Substitutions in an antibody against a Vibrio TetR-type protein

The target is an HTH tetR-type domain-containing protein from Vibrio, possibly a single domain of it. The binder, an antibody Fv, sits against a largely helical site.

Target sequence: MARISAVEKERKKRIYDAVIFNIFINEGWEYITYERLSTELDVRKSTLQGYYPTRAHFSTALQDKVLPLMIEKLNFANKDAFIDSWQQALMEKRFLMVIRMFIGSALSPETSNGTRQSLNHLQREMQRTMSQEEADSAIRAVMGDSMVFIINQ

Starting antibody: VH: QVQLQESGPGLVKPSQTLSLSCTVSGGSLTSNGDPWSWIRQYPGKGLEWIGYIFVDGVTDYNPSLKSRITISQHTSENQFSLKLNSVTVADTAVYYCARSVLLPRGRGGLDIWGQGTMVTVSS VL: QSVLTQPPSASGSPGQSVTISCTGTSSDVRRSNRISWYQHHPGKAPKLIISEVSKRPSGVPDRFSGSKSGNTASLTVSGLQAEDEAEYYCSSRLRFANYVFGGGTKLTVL

Backbone model:
Amino acid sequence: MARISAVEKERKKRIYDAVIFNIFINEGWEYITYERLSTELDVRKSTLQGYYPTRAHFSTALQDKVLPLMIEKLNFANKDAFIDSWQQALMEKRFLMVIRMFIGSALSPETSNGTRQSLNHLQREMQRTMSQEEADSAIRAVMGDSMVFIINQ
Amino acid sequence: QVQLQESGPGLVKPSQTLSLSCTVSGGSLTSNGDPWSWIRQYPGKGLEWIGYIFVDGVTDYNPSLKSRITISQHTSENQFSLKLNSVTVADTAVYYCARSVLLPRGRGGLDIWGQGTMVTVSS
Amino acid sequence: QSVLTQPPSASGSPGQSVTISCTGTSSDVRRSNRISWYQHHPGKAPKLIISEVSKRPSGVPDRFSGSKSGNTASLTVSGLQAEDEAEYYCSSRLRFANYVFGGGTKLTVL
Repeated sequence: MARISAVEKERKKRIYDAVIFNIFINEGWEYITYERLSTELDVRKSTLQGYYPTRAHFSTALQDKVLPLMIEKLNFANKDAFIDSWQQALMEKRFLMVIRMFIGSALSPETSNGTRQSLNHLQREMQRTMSQEEADSAIRAVMGDSMVFIINQ
Repeated sequence: QVQLQESGPGLVKPSQTLSLSCTVSGGSLTSNGDPWSWIRQYPGKGLEWIGYIFVDGVTDYNPSLKSRITISQHTSENQFSLKLNSVTVADTAVYYCARSVLLPRGRGGLDIWGQGTMVTVSS
Repeated sequence: QSVLTQPPSASGSPGQSVTISCTGTSSDVRRSNRISWYQHHPGKAPKLIISEVSKRPSGVPDRFSGSKSGNTASLTVSGLQAEDEAEYYCSSRLRFANYVFGGGTKLTVL
């Protein structure tokens, strides 16, 4: 029976989003769980499910904060520059964490809207300097590169 | 190495607003997602946590001071600030800024502190 | 509403061990693994020396140790050295980044 105002609900969501971001950037996507958040925030898991109905919804807390950091590591001059910069960026811990989150969201039974929007944004940036066919080919290449890199970790 | 430095006036008159800044160097205020705190030490008393600022300007404050405190971030200058309204001589203290270390590695602590700045409230 | 109580002073001779207590007013200390200790030399920044009850950050000598029993956390400084003369504060993290501090203990090395 804890009915709260729309303003207070939004304030709590900002706090929860911020804690999710903190866990992500310091530890990684795998450590963002209902149990972890319940412990850190001293709230019930059922309360958190009211804000994040599934684990994939946690990515909505990260969308606007992590994508710019990923894009700044990449060279959009042409297809080869993009692929080379992605391969170099995989060696950076935080870039790899973002890639692991992206892949994890893609593998869930219900891919989040934030994950689709992030891919669409990346494709639009690439198509400023390369054709759609080149961008599609580059994305397939770097996703393959990412999976091989992760497996060999 | 991350370092913190407090700055602001050393003397403030009663009823005025105390304003302090903390500059983060050797690291980023926002990219690690860490909370950043203000703490003070009143002469003859121990340390008192004032409040924190966190990602996207999310704040929380010590209830005893909440009505008088504003903590803000100034991301372009890599700084965060404290404003304490309506000061009295009881607000005379050394003011510190500090970073929190969060789980899972040694969390529950303030791992990096500034050197502190003495603020005297006096007419 | 948590209050952490420390003795105002403690002392020991070089080479001895000294234990500083930190007792909560309710079950705060008993329930929490988020107890930390700070060393503060006048004129310098406070230094985190113990986190999570008993963990030493890198660079802290192993003669500093922490423990907890019931509603009391303890900092033990063994093999006392003159440089250990300082103020020592315990702290508890109540929830995400909200802290309370003890009143501090002035350690004198005789």

All structures and outcomes here come from computation rather than measurement. Residues are numbered sequentially along each chain.

The target's site offers a hydrophobic patch (I15, A18, V19), two asparagines (N22, N26), acidic E27 and E40, and basic R14, K65 and R94. Each round modifies the baseline, the best design so far.

Round 1 combines heavy-chain G33S and R107H. The G33 backbone hydrogen-bonds to target N22, while R107 grazes target E40. The variant should bind less tightly than the baseline and is dropped. It has no reliable modelled pose, and neither substitution can be singled out.

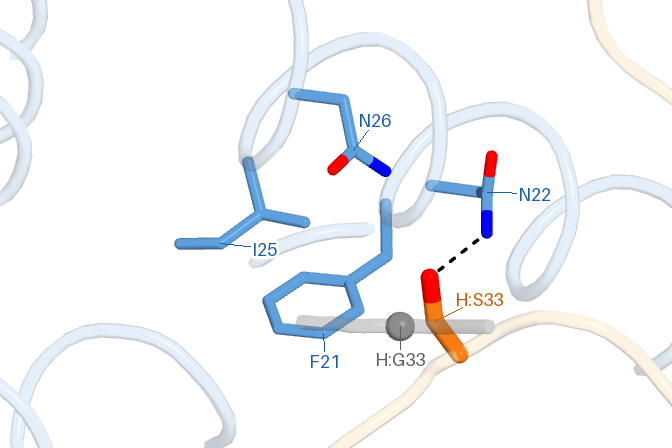
Heavy-chain G33S near target F21, N22, I25 and N26, with the old residue gray, the new orange and the target blue. Here and below, any dashes link polar atoms that lie close in one sampled model; the description keeps to bonds found in a majority of the models.

Round 2 makes heavy-chain D34Y, where the aspartate brushes target N22 and N26. In silico, affinity declines, so D34 stays. The new contacts are uncertain, but a large ring may fit poorly beside these polar residues.

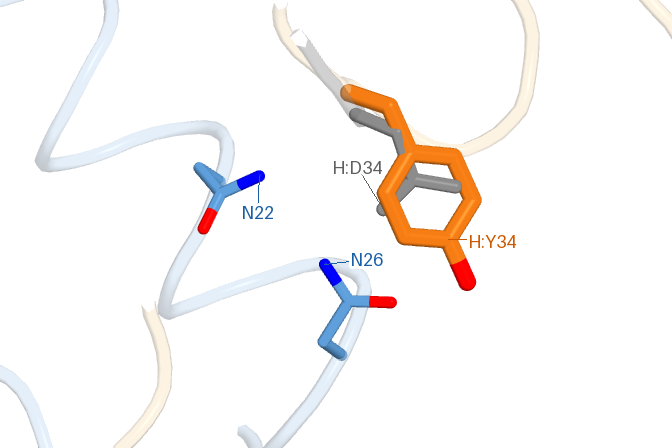
Heavy-chain D34Y beside target N22 and N26.

Round 3 pairs heavy-chain D56R and L103N. D56 has a salt bridge with target K65 and a backbone hydrogen bond to target R14. L103 rests against target E40, its backbone bonded to target R36. With both substitutions in place, predicted binding falls, and neither is kept. No dependable pose emerges, though reversing the charge beside K65 plausibly turns attraction into repulsion.

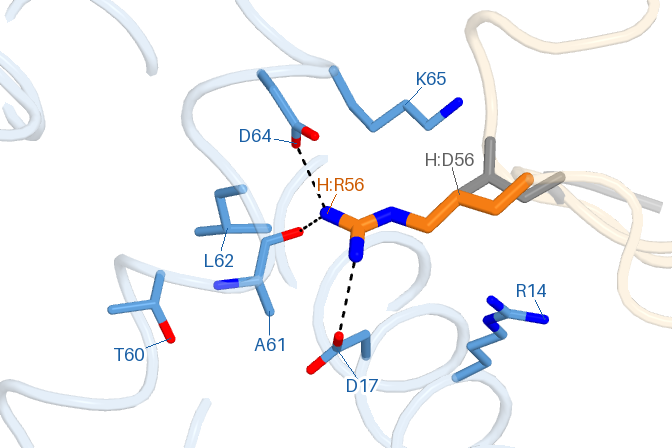
Heavy-chain D56R near target R14, D64 and K65.

Round 4 tries heavy-chain L102K and L103F, replacing leucines that lie against target N22 and E40, respectively. What the pair does is sharply reduce predicted binding, so both leucines remain. The pose is unresolved; burying a charge or accommodating a rigid ring could each be costly.

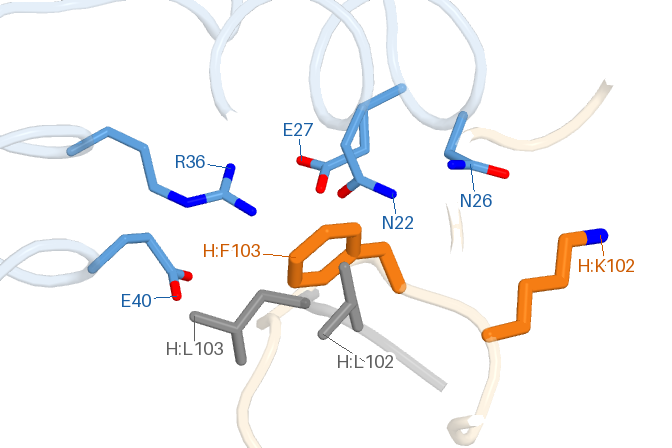
Heavy-chain L102K and L103F, laid onto the earlier design's pose, near target N22, R36 and E40.

Round 5 introduces heavy-chain N32D and D34F. N32 hydrogen-bonds to target R94 and, through its backbone, to target N26, while D34 skims target N22 and N26. This variant should bind more weakly and is set aside. Its contacts cannot be assigned, but the result echoes the earlier aromatic substitution at position 34.

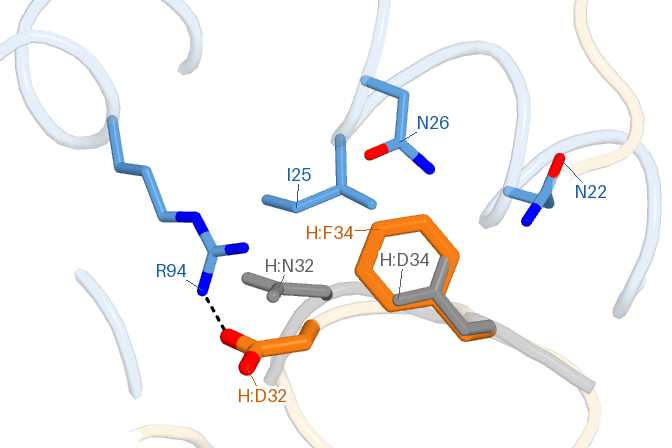
Heavy-chain N32D and D34F near target N22, N26 and R94.

Round 6 makes heavy-chain G33N alone, at the glycine whose backbone bonds to target N22. Computed affinity drops steeply, and glycine stays. Without a trustworthy pose the reason is an inference: this close backbone approach may leave no room for a side chain, which also fits round 1.

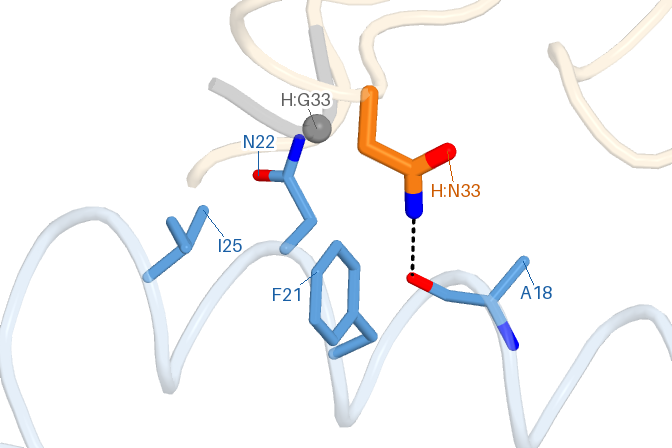
Heavy-chain G33N among target A18, F21, N22 and I25.

Round 7 combines heavy-chain N32W and P35Q. N32 bonds to target N26 and R94, and P35 just reaches target N22. With these in place, predicted binding falls a long way, and both are discarded. The variant cannot be placed reliably. Losing the asparagine's hydrogen bonding or the proline's restraint on the loop might contribute.

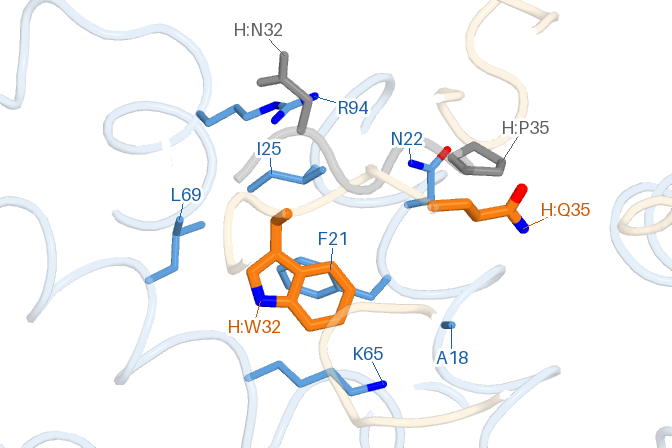
Heavy-chain N32W and P35Q near target F21, N22 and R94.

Round 8 makes heavy-chain P104R, where proline lies against target E27. Its effect is to boost predicted binding, and the variant becomes the baseline. Arginine contacts both N26 and E27 of the target, and heavy-chain L102 now meets target E40. A positive charge suits this acidic neighborhood, although removing proline may also let the loop settle differently.

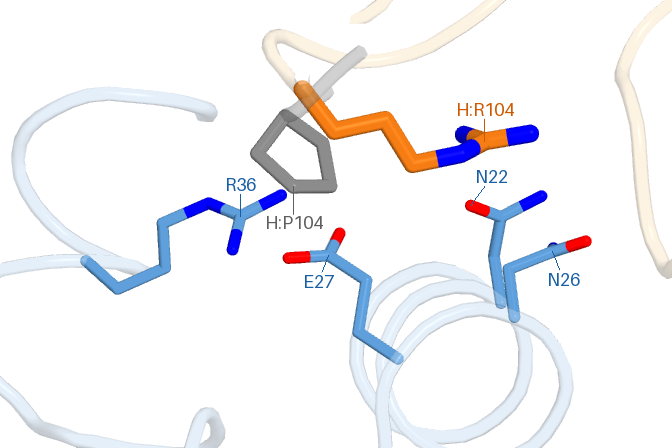
Heavy-chain P104R near target N26, E27 and R36.

Round 9 pairs heavy-chain F54I and D60E. F54 covers target A18 and V19, while D60 grazes target R11. The variant should bind more tightly than the baseline, and both substitutions carry forward. I54 keeps the A18 contact and E60 reaches target I15. Heavy-chain V55 gains contact with target K65, and light-chain F96 forms a backbone-to-backbone hydrogen bond with target E40. Meanwhile, heavy-chain D34 loses a bond to target N22, and heavy-chain L102 and L103 lose contacts with E40. A smaller hydrophobe and a longer acid may reseat the antibody on the hydrophobic patch, but their contributions cannot be separated.

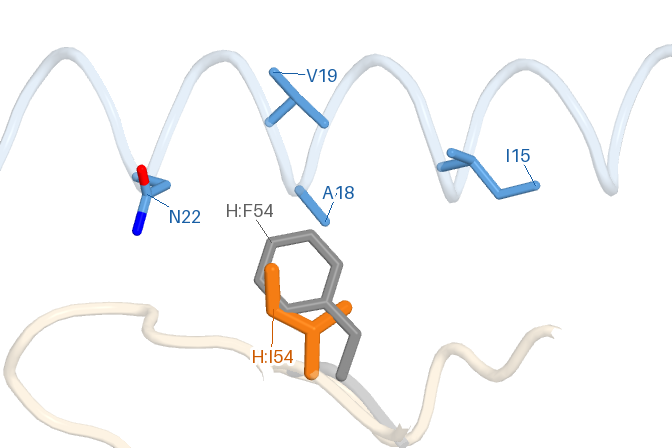
Heavy-chain F54I near target I15, A18, V19 and N22.

Round 10 tries light-chain R95K and F96Y. R95 lightly touches target E40, L41 and D42; F96 contacts target V19 and bonds to the E40 backbone. In silico, affinity is on par with the baseline, which stands. Lysine remains peripheral, while tyrosine spreads over target I15, V19 and L41. Heavy-chain V55 loses contact with target A18 and K65, so gains and losses may cancel.

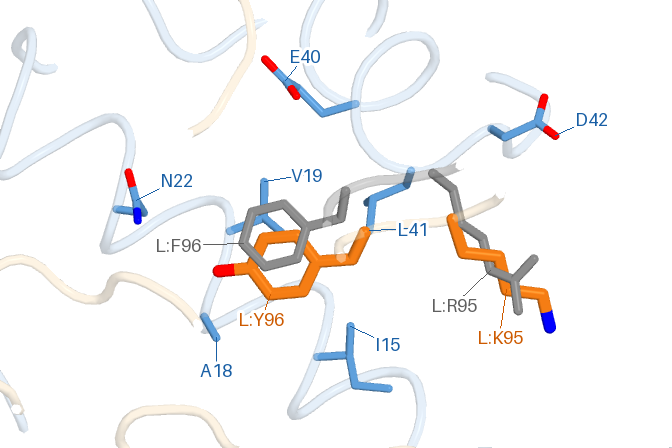
Light-chain R95K and F96Y near target I15, V19, E40 and L41.

Round 11 makes heavy-chain L102F and R104G. In this baseline, L102 contacts target N22 and I23, while R104 has a salt bridge with target E27 and a hydrogen bond to target Y31. With both substitutions in place, predicted binding stays level, and neither is adopted. F102 meets target V19, N22 and E40, whereas G104 hardly reaches the target. The ring may compensate for the lost arginine, or round 8's gain may owe much to removing proline.

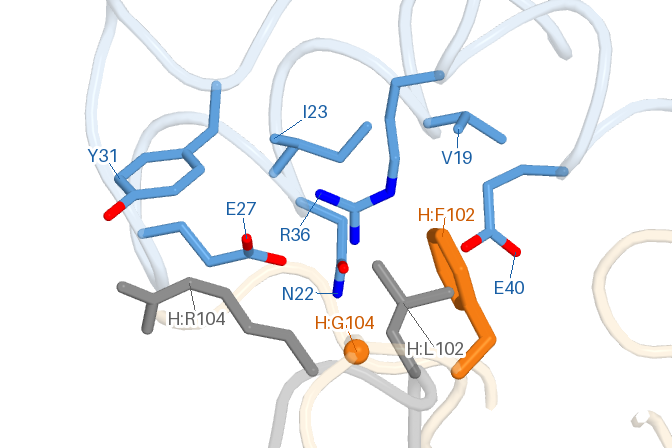
Heavy-chain L102F and R104G near target V19, N22, E27, Y31 and E40.

Round 12 isolates light-chain F96Y, at the ring touching target V19. The substitution leaves predicted binding essentially as it was, so phenylalanine remains. Tyrosine keeps the backbone bond to target E40 and adds target I15 and L41, but heavy-chain E60 loses I15. Either ring seems adequate here.

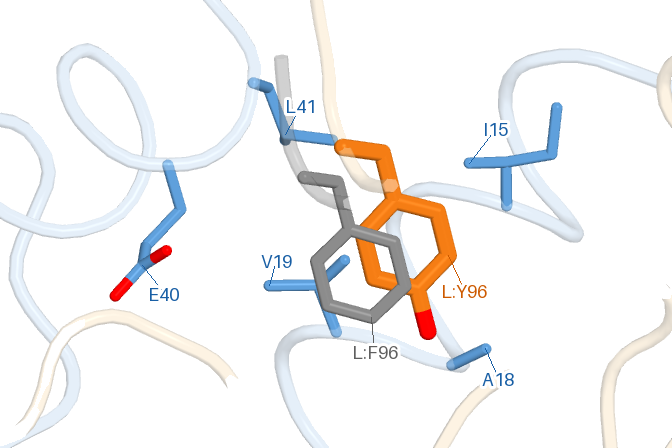
Light-chain F96Y near target I15, V19, E40 and L41.

Round 13 makes light-chain R95N, where arginine skirts target E40, L41 and D42. The variant should bind about as well as the baseline and is not retained. Asparagine brushes the same residues, suggesting that positive charge matters little at this position.

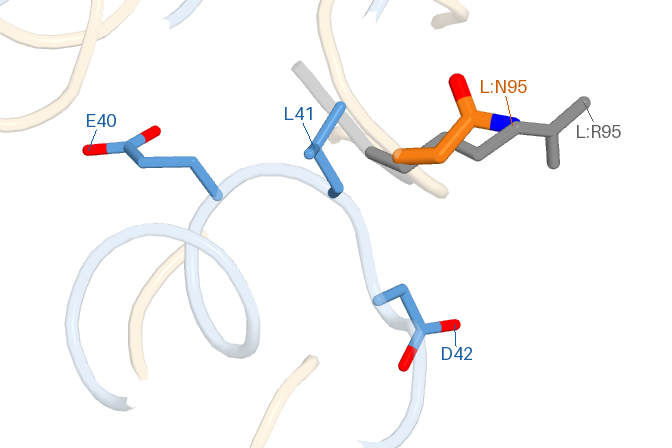
Light-chain R95N beside target E40, L41 and D42.

Round 14 tests heavy-chain N32I. The asparagine now hydrogen-bonds to target R94 and, by its backbone, to target N22 and N26. Computed affinity declines relative to the baseline, so N32 stays. Isoleucine makes none of those bonds and only grazes N22 and N26, while contacts shift elsewhere. This spot probably needs a compact polar side chain.

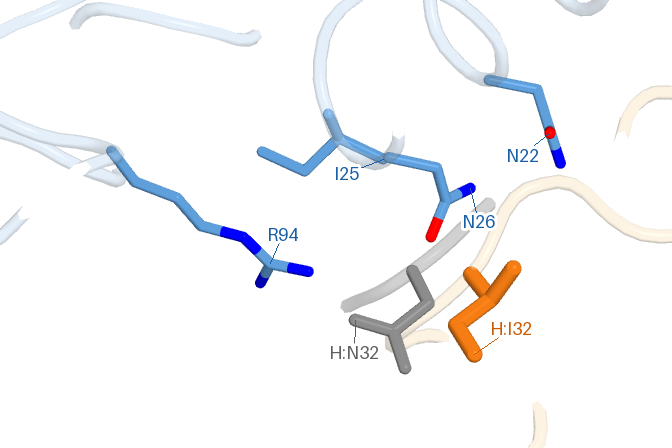
Heavy-chain N32I near target N22, I25, N26 and R94.

Round 15 combines heavy-chain L102I and L103R. L102 lies against target N22 and I23, and L103 by now has no consistent contact. With the pair in place, predicted binding rises, and both are kept. I102 touches the target only lightly, R103 settles against target N26 and E27, and heavy-chain R104 adds a backbone hydrogen bond to E27. A second arginine plausibly draws the loop toward that acid, though neither substitution is tested alone.

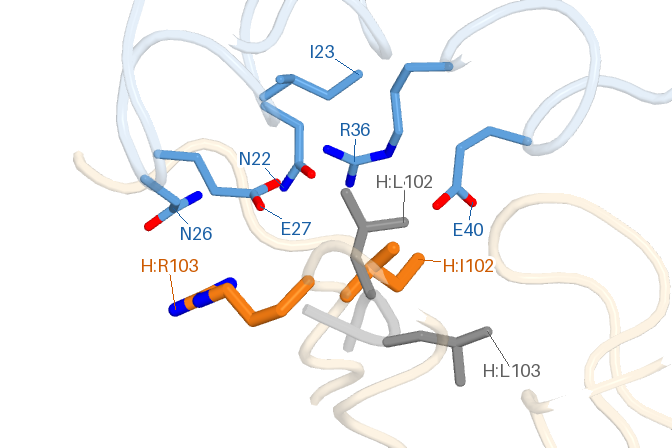
Heavy-chain L102I and L103R near target N22, N26, E27 and E40.

The best design carries heavy-chain F54I, D60E, L102I, L103R and P104R, with the light chain unchanged. It is predicted to bind far better than the starting antibody, with moderate confidence in its modelled interface.

Final antibody: VH: QVQLQESGPGLVKPSQTLSLSCTVSGGSLTSNGDPWSWIRQYPGKGLEWIGYIIVDGVTEYNPSLKSRITISQHTSENQFSLKLNSVTVADTAVYYCARSVIRRRGRGGLDIWGQGTMVTVSS VL: QSVLTQPPSASGSPGQSVTISCTGTSSDVRRSNRISWYQHHPGKAPKLIISEVSKRPSGVPDRFSGSKSGNTASLTVSGLQAEDEAEYYCSSRLRFANYVFGGGTKLTVL

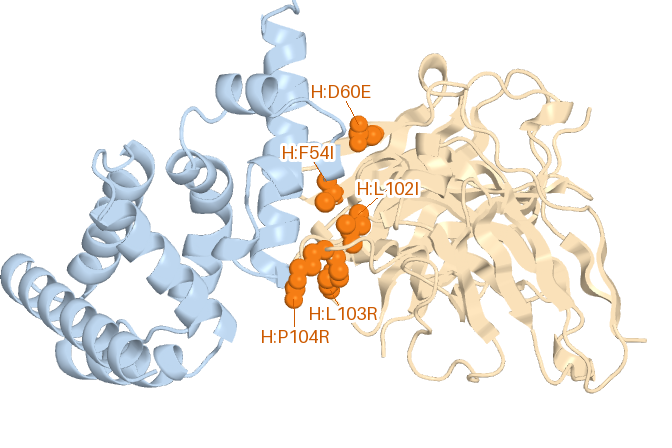
The final complex, with the target pale blue, the antibody pale orange and the changed side chains as orange spheres.

The predictions favor keeping heavy-chain N32 and G33, a small polar residue and a glycine, to hydrogen-bond with target N22, N26 and R94. Every variant altering heavy-chain positions 32 to 35 fares worse, so avoid added bulk there. Over target I15, A18 and V19, the favored design places aliphatic heavy-chain I54, V55 and V58, the long side chain of heavy-chain E60, and an aromatic ring at light-chain 96. Light-chain 95 tolerates other polar residues.

The predictions also favor complementary charges: heavy-chain D56 at target K65, light-chain R93 at target E40, and heavy-chain arginines 103 and 104 near target E27. On the weaker evidence of paired substitutions, keep heavy-chain 102 hydrophobic and avoid reversing the charge at heavy-chain 56.